Scientist: The starting design is a 64-residue minibinder against a Hyphomicrobiales glycosyltransferase involved in cell wall biosynthesis.

The target sequence is: MIGFAIESVLAQSVEDFELLVVGDGCAPGTAEIVSGYCDQRIRFFDLPKAPFFGYANRNVAMREARGKYIGFAADDDLLFPDHLEILLKGLQAGSALAYSQALWVSTDGISAPFMTNLTADDELATFMERRNSIPASCFLYRADSLPVRDAWPEDVESAADWILWRRIIRENPNQPIFYCRTPTVLQR

The binder starts as: MKNDGLKKKVEEALENMSPEDLLEAFPPARDIIAETDDDYIPIFILEPNDDGTAEITETKYIKR

Backbone model:
Amino acid sequence: MIGFAIESVLAQSVEDFELLVVGDGCAPGTAEIVSGYCDQRIRFFDLPKAPFFGYANRNVAMREARGKYIGFAADDDLLFPDHLEILLKGLQAGSALAYSQALWVSTDGISAPFMTNLTADDELATFMERRNSIPASCFLYRADSLPVRDAWPEDVESAADWILWRRIIRENPNQPIFYCRTPTVLQR
Amino acid sequence: MKNDGLKKKVEEALENMSPEDLLEAFPPARDIIAETDDDYIPIFILEPNDDGTAEITETKYIKR
């Protein structure tokens, strides 16, 4: 499963990126899968299990990150080939945060999008106050939108991504949020 | 009513489809979502193919 996520990132229409793979107490079979890729853009951080969902281990990798733009790919998500290309356009045009839709695919034969439009005031208010409604794989952000690269909150049990997105939005109030209705993530 | 045999066949197809197969099955859904009014959510129904893949066979809409 992680191999499919890695392959979808490596197949992006944008080629100039680094892929930081964060192992958070991963099984030896997972490490072998990651080590089998012969792509110089991959850097593997094979780290011992950290608390919660390993947010501190993500920050170990983030302190080593060099990119101007930062994105995430969950190990069971697939990125469409145009994901980075679409979202980078929004960031390069002046947005601090860009996101797309995801298509969720259920095992019982249903597929549906996560339809959250942060450019609508009532949906933004709901996202900021009550509901983590956008999968993390859907986001890219500009690294200089925050004062540090290692910005994952480490002291929460879950939904650290929601805290991160809300911080970016709060700290960049004069920059638009880029929203792409076209799904660029397939979530399983 | 759900067909448990059909549902299991779709599950098996999705588990066995390559990343390329999965990403090629959904471009029509991407277009529909991009064009759908914000007041509605399109729901896609999948059915198995004879070749072991799955495809979208129906689109339903629910009001947000």

How does it sit?

Colleague: The binder's first helix lies by target V105, T107 and D108. Its second covers a largely hydrophobic surface that includes L78, F80 and L103, then reaches D82 and R181. A binder strand pairs with the target backbone at G109 and S111 and runs past P113, while the binder's last residue, R64, meets target M115 and E123. All structures and binding effects here are model predictions, so experiments could show something different.

Scientist: Take R30Q, in the second helix. Binder R30 rests against target F80, T182 and P183, hydrogen-bonds to the P183 backbone and forms a salt bridge with D82.

Colleague: That variant ranks lower, so the start remains the working design. Glutamine keeps those contacts except for the salt bridge, which suggests that a positive charge facing D82 matters.

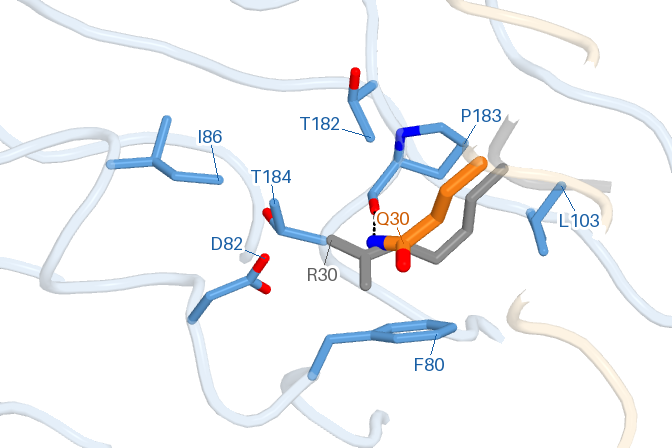
R30Q near target F80, D82 and P183, with the old side chain gray, the new one orange and target residues blue. The close-ups each come from a single predicted structure, whose polar contacts are dashed; some don't hold up in repeat predictions, and the text doesn't count them.

Scientist: What about I33V, in the same helix? I33 touches target L103, P113 and P183, and its backbone hydrogen-bonds to R181.

Colleague: It is expected to enhance affinity and enters the working design. Valine gives up L103 but keeps the rest, and binder L23 gains contact with target L78. Perhaps the smaller side chain lets the helix settle more closely.

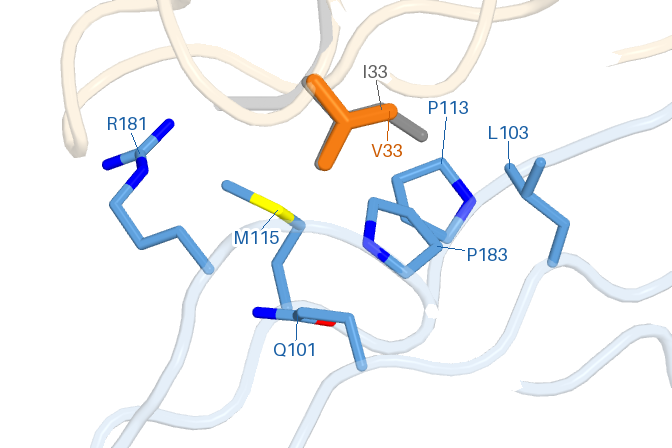
I33V with target L103, P113, R181 and P183.

Scientist: And P19H+L46R? P19, early in the second helix, touches target F4 and L78. L46, on the strand, pairs with the G109 backbone and contacts G109 and I110.

Colleague: The pair ranks far lower and is dropped. The model cannot place this binder reliably, so there are no new contacts to read. Both changes put larger, polar groups where nonpolar ones sat, but either could be responsible.

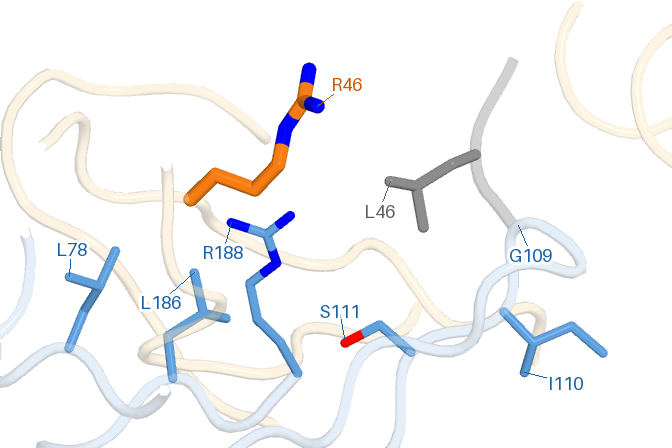
L46R near target G109, I110 and S111, with the variant laid onto the earlier design's pose.

Scientist: In the first helix, K7R+V10T changes a lysine lying against target D108 and a valine against G109. What follows?

Colleague: This variant ranks higher, and both changes are carried forward. R7 adds a salt bridge with D108, T10 only grazes D108 and G109, and binder L46 loses contact with target I110. Arginine's broad charged group may engage the aspartate better, though neither change can be credited alone.

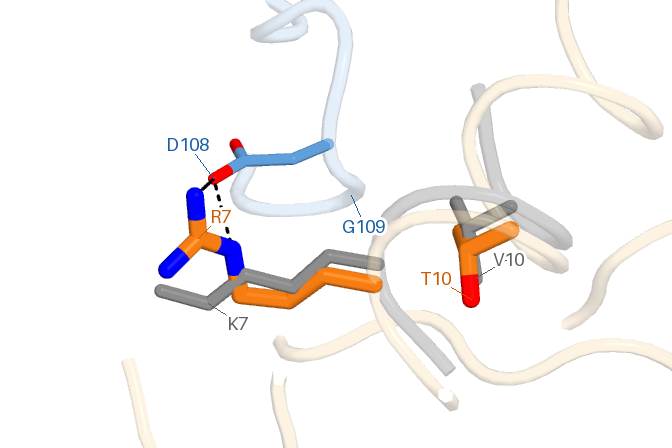
K7R+V10T beside target D108 and G109.

Scientist: How does I41L+F44L fare on the strand? I41 touches target P113 and M115. F44 touches L103 and S111 and pairs with the S111 backbone.

Colleague: It is expected to reduce affinity greatly and is set aside. L41 keeps its partners, while L44 holds S111 but no longer reaches L103. Binder L46 regains I110, yet R7 loses its salt bridge and L14 its backbone hydrogen bond to target R188. Losing the aromatic ring may loosen the fit, although I41L could contribute too.

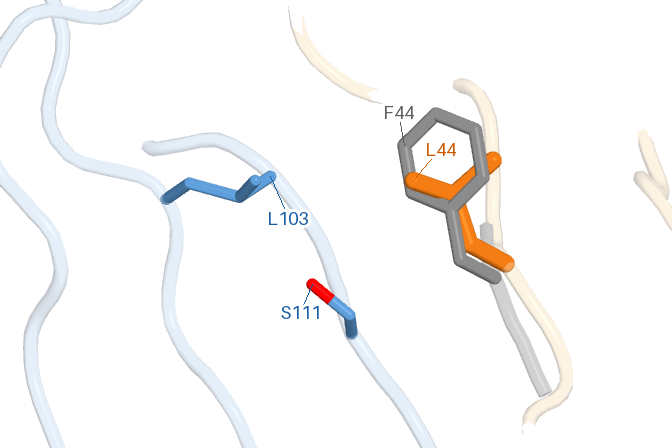
F44L with target L103 and S111.

Scientist: Consider A34Y, late in the second helix. The alanine touches target T182, and its backbone hydrogen-bonds to R181.

Colleague: Tyrosine ranks lower, so alanine stays. The hydrogen bond survives, but the residue now leans against R181 instead of T182. A small side chain probably fits this target loop better.

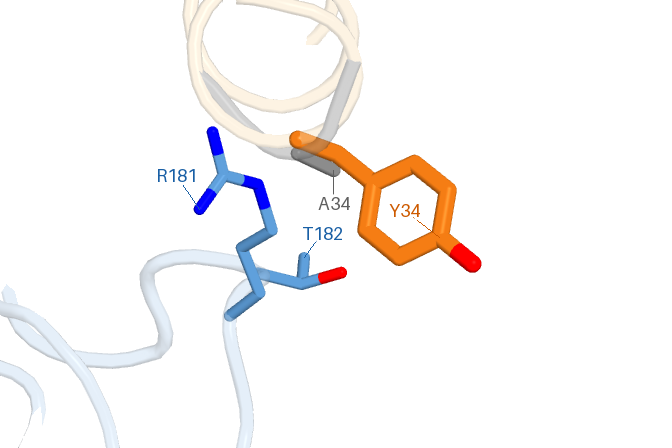
A34Y beside target R181 and T182.

Scientist: What of L14I+F26L? L14, in the first helix, touches target V105 and bonds through its backbone to R188. F26, in the second, contacts F80, L103, V105 and L186.

Colleague: Together they rank far lower, and neither is kept. No dependable binding arrangement emerges. Leucine may underfill the hydrophobic space the ring occupied, and isoleucine's branching near the backbone may disturb the first helix, but these effects cannot be separated.

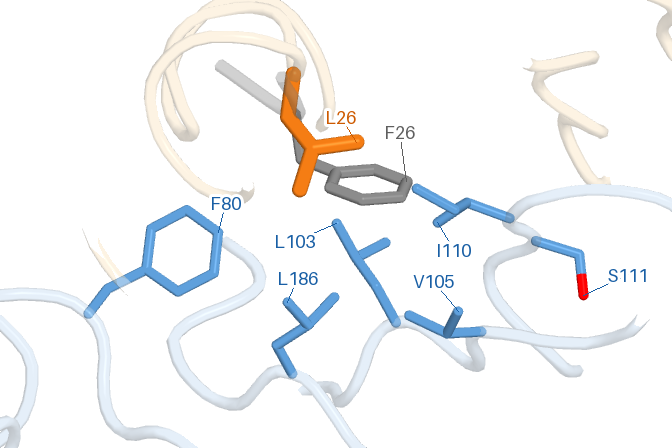
F26L among target F80, L103, V105 and L186.

Scientist: Then P42I, replacing the strand proline that rests on target P113?

Colleague: A large reduction in affinity is expected, so P42 remains. The binder's position on the target becomes uncertain. Isoleucine is also nonpolar, so what matters may be proline's compact ring or the way it restrains the backbone.

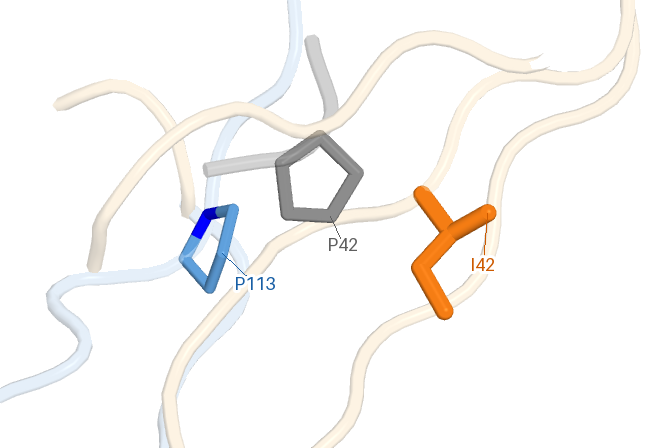
P42I near target P113, with the variant laid onto the earlier design's pose.

Scientist: And L46T? The leucine now touches target G109 and pairs with its backbone.

Colleague: It ranks far lower and is discarded. Threonine keeps both interactions and even adds a hydrogen bond to the G109 backbone, while binder F26 loses target F80. The contacts do not readily explain so large a drop. Leucine's hydrophobic bulk might support the binder's own fold.

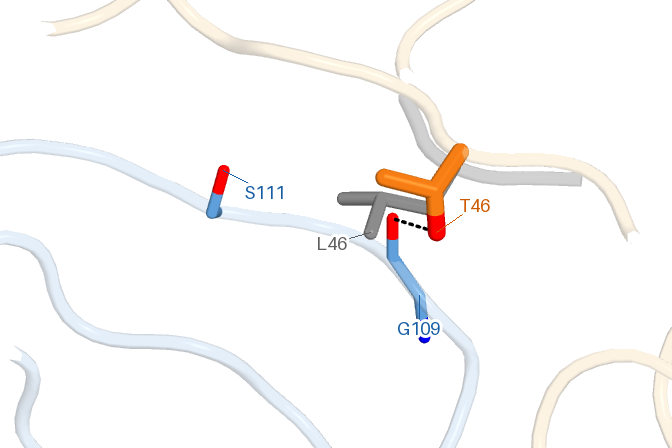
L46T beside target G109 and S111.

Scientist: P27E alters a second-helix proline with no lasting target contact. What happens?

Colleague: The variant ranks higher and becomes the working design. E27 just brushes target F80, while binder L22 loses R188 and F26 loses F80, so contacts do not account for the gain. Proline cannot donate a backbone hydrogen bond, and replacing it may steady the helix.

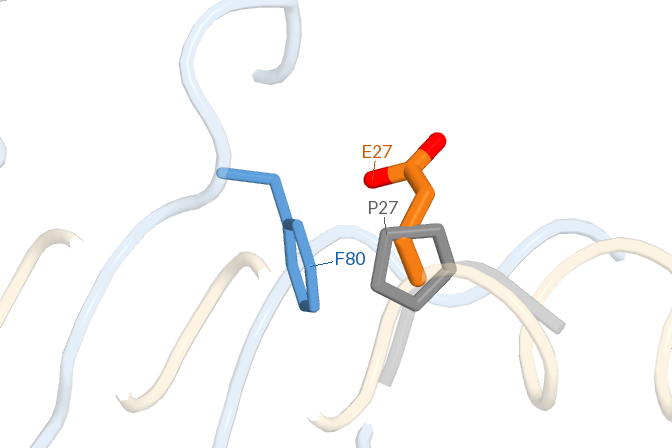
P27E near target F80.

Scientist: How about E11Q, where the first-helix glutamate lies against target T107 and D108?

Colleague: The ranking is about level, and E11 stays. Glutamine touches the same residues, and binder R7 gains a hydrogen bond to the target's G109 backbone. Removing a negative charge beside D108 seems to make little difference.

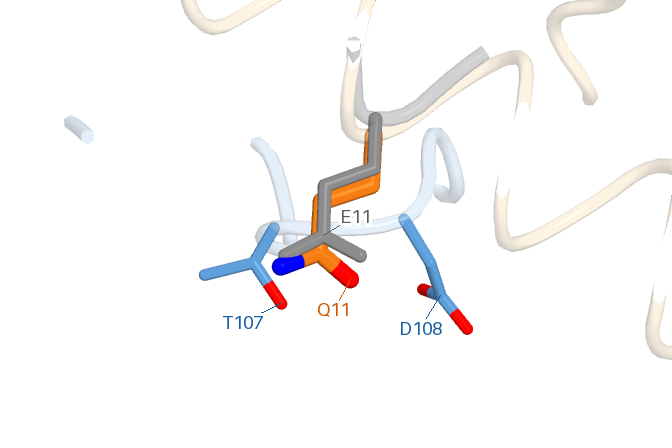
E11Q with target T107 and D108.

Scientist: Nearby is T10N. In the working design, the threonine rests against target D108.

Colleague: That is expected to reduce affinity, so threonine is retained. Asparagine makes only glancing contact with T107, D108 and G109. Threonine's branched shape, which the original valine shares, may fit more snugly.

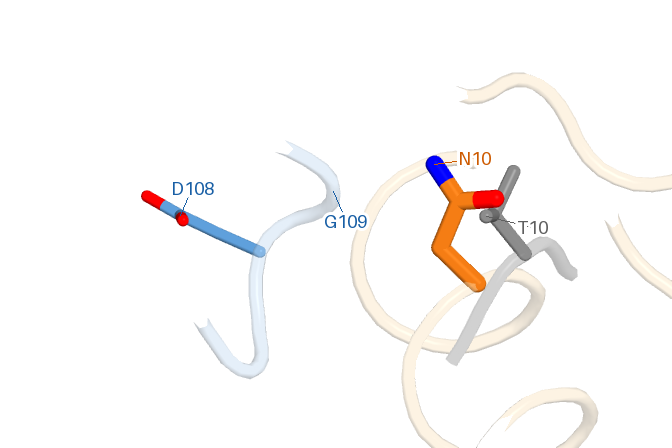
T10N beside target D108 and G109.

Scientist: D21K reverses a charge in the second helix, at a residue with no persistent target contact. What is the effect?

Colleague: It ranks about the same and is not adopted. Lysine finds no steady partner on the target either, which probably explains the indifference.

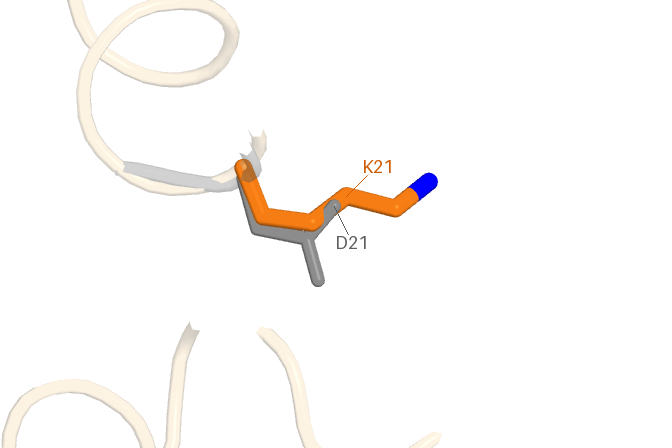
D21K, with no target residue close enough to be drawn.

Scientist: What if they are combined as E11Q+D21K, with E11 against target T107 and D108 and D21 off the interface?

Colleague: Expected affinity is essentially unchanged, as is the working design. Q11 keeps both neighbours and K21 stays clear of the target. Making the binder less negative at these sites appears to offer nothing.

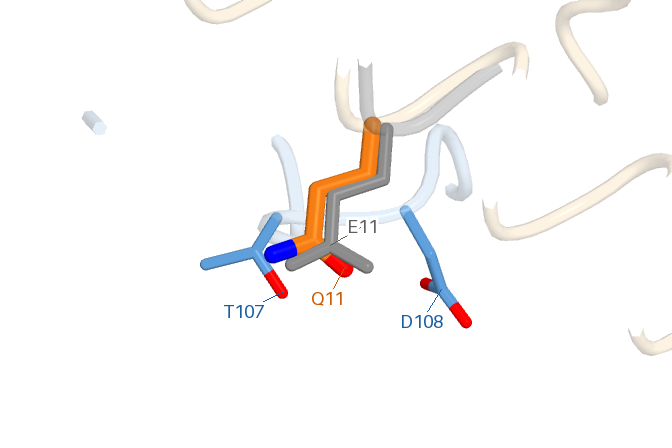
E11Q, from E11Q+D21K, with target T107 and D108.

Scientist: And L22I, in the second helix, where leucine touches target L78?

Colleague: The two rank about equally, so leucine stays. Isoleucine keeps L78 and adds F4, and binder P19 picks up target E7. Either hydrophobic shape seems acceptable, and the extra contacts bring no clear gain.

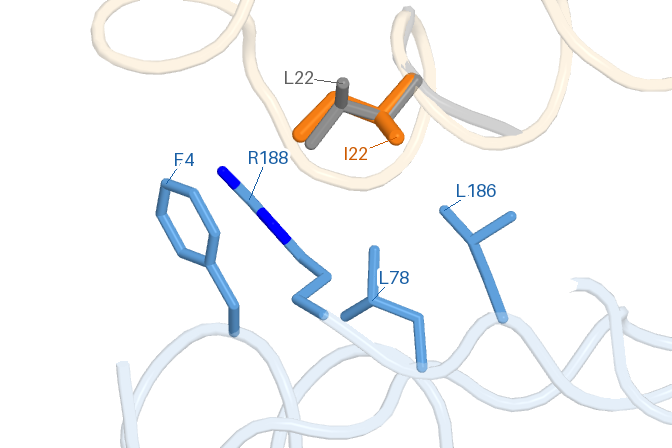
L22I with target F4, L78, L186 and R188.

Scientist: What about K9R+E11Q in the first helix? K9 has no regular target partner, and E11 meets T107 and D108.

Colleague: The ranking hardly moves, and the pair is not taken up. R9 remains off the interface, while Q11 keeps T107 but lets go of D108. That contact from position 11 is probably dispensable.

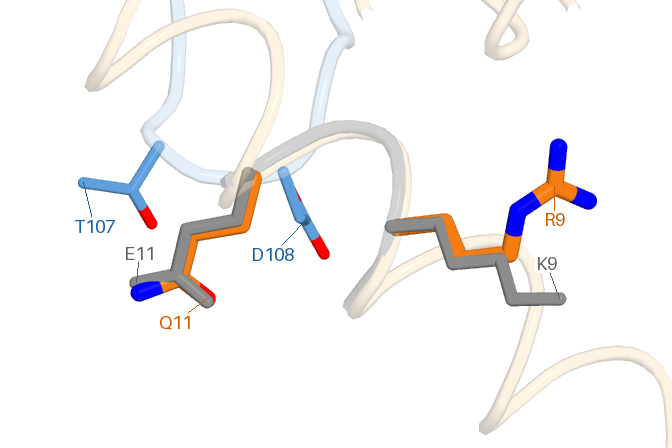
K9R+E11Q near target T107 and D108.

Scientist: P42Y puts a tyrosine in place of the strand proline against target P113. How does that do?

Colleague: It ranks lower, so proline is kept. Tyrosine still touches P113, and binder L22 gains target F4. However, binder I41 loses P113 and M115, and R64 loses its hydrogen bond to the M115 backbone. Together with P42I, this suggests that proline helps hold the neighbouring residues in position.

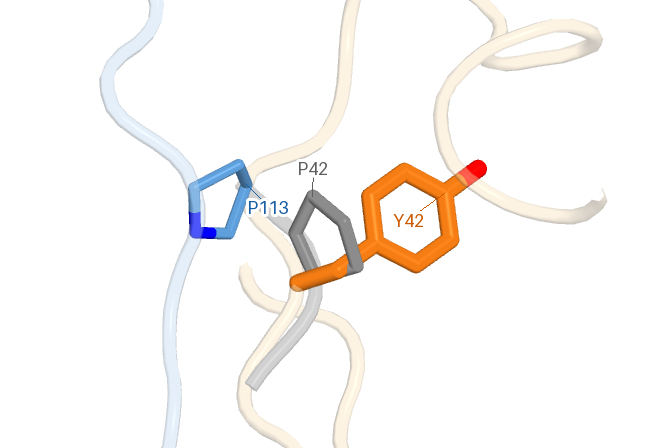
P42Y beside target P113.

Scientist: And E27Q, where the second-helix glutamate only skims target F80?

Colleague: No appreciable difference in affinity is expected, and E27 remains. Glutamine touches F80 just as lightly. The earlier gain therefore probably owes more to removing proline than to adding a negative charge.

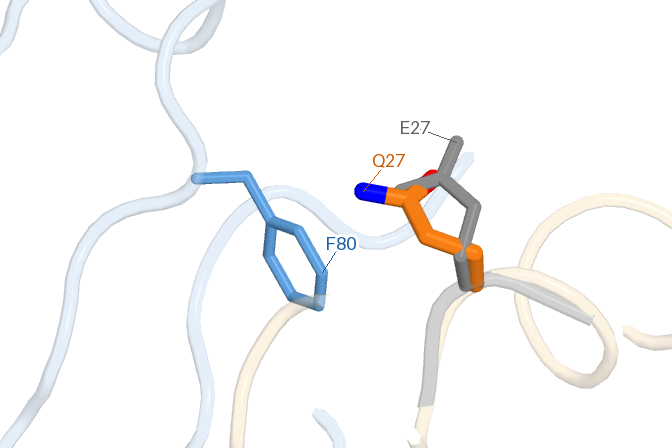
E27Q near target F80.

Scientist: Which design comes out best overall?

Colleague: The one carrying K7R+V10T+P27E+I33V. It ranks far higher than the start, and its interface is predicted with confidence.

Its sequence is: MKNDGLRKKTEEALENMSPEDLLEAFEPARDIVAETDDDYIPIFILEPNDDGTAEITETKYIKR

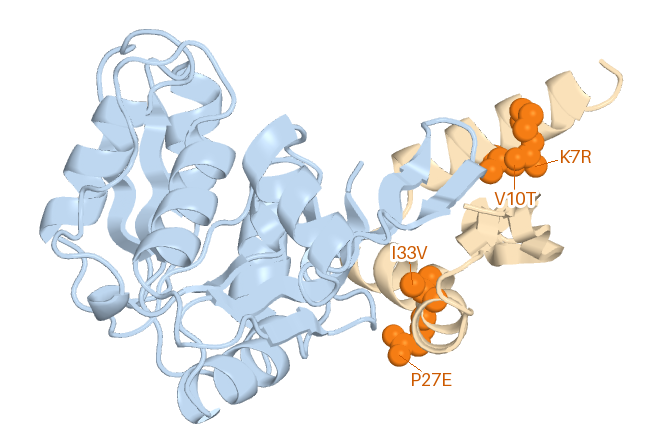
The whole final complex, with the target pale blue, the binder pale orange and side chains that differ from the start as orange spheres.

Scientist: So what does this target want from a binder?

Colleague: The predictions favor a hydrophobic centre with well-placed charges around it. Binder P19, L22 and L23 cover target L78 and its surroundings, while the rings of F26 and F44 meet L103. Those rings look worth keeping, although each was only replaced alongside another residue. On the strand, the predictions favor proline at 42 against target P113, leucine at 46, and intact backbone pairing with G109 and S111.

At the edges, they favor R30 opposite target D82, and R7 with T10 beside D108, though the final model shows R7 hydrogen-bonding to the D108 backbone instead of forming a salt bridge. Binder D38 and R64 pair with target R181 and E123, but their importance is untested. Compact valine and alanine suit positions 33 and 34, and glutamate or glutamine suits 27. Positions 9, 11, 21 and 22 tolerate the changes tried.

The predictions argue against neutralizing position 30, putting a bulky ring at 34, replacing the proline at 42 or restoring it at 27, and using asparagine at 10 or a small polar residue at 46.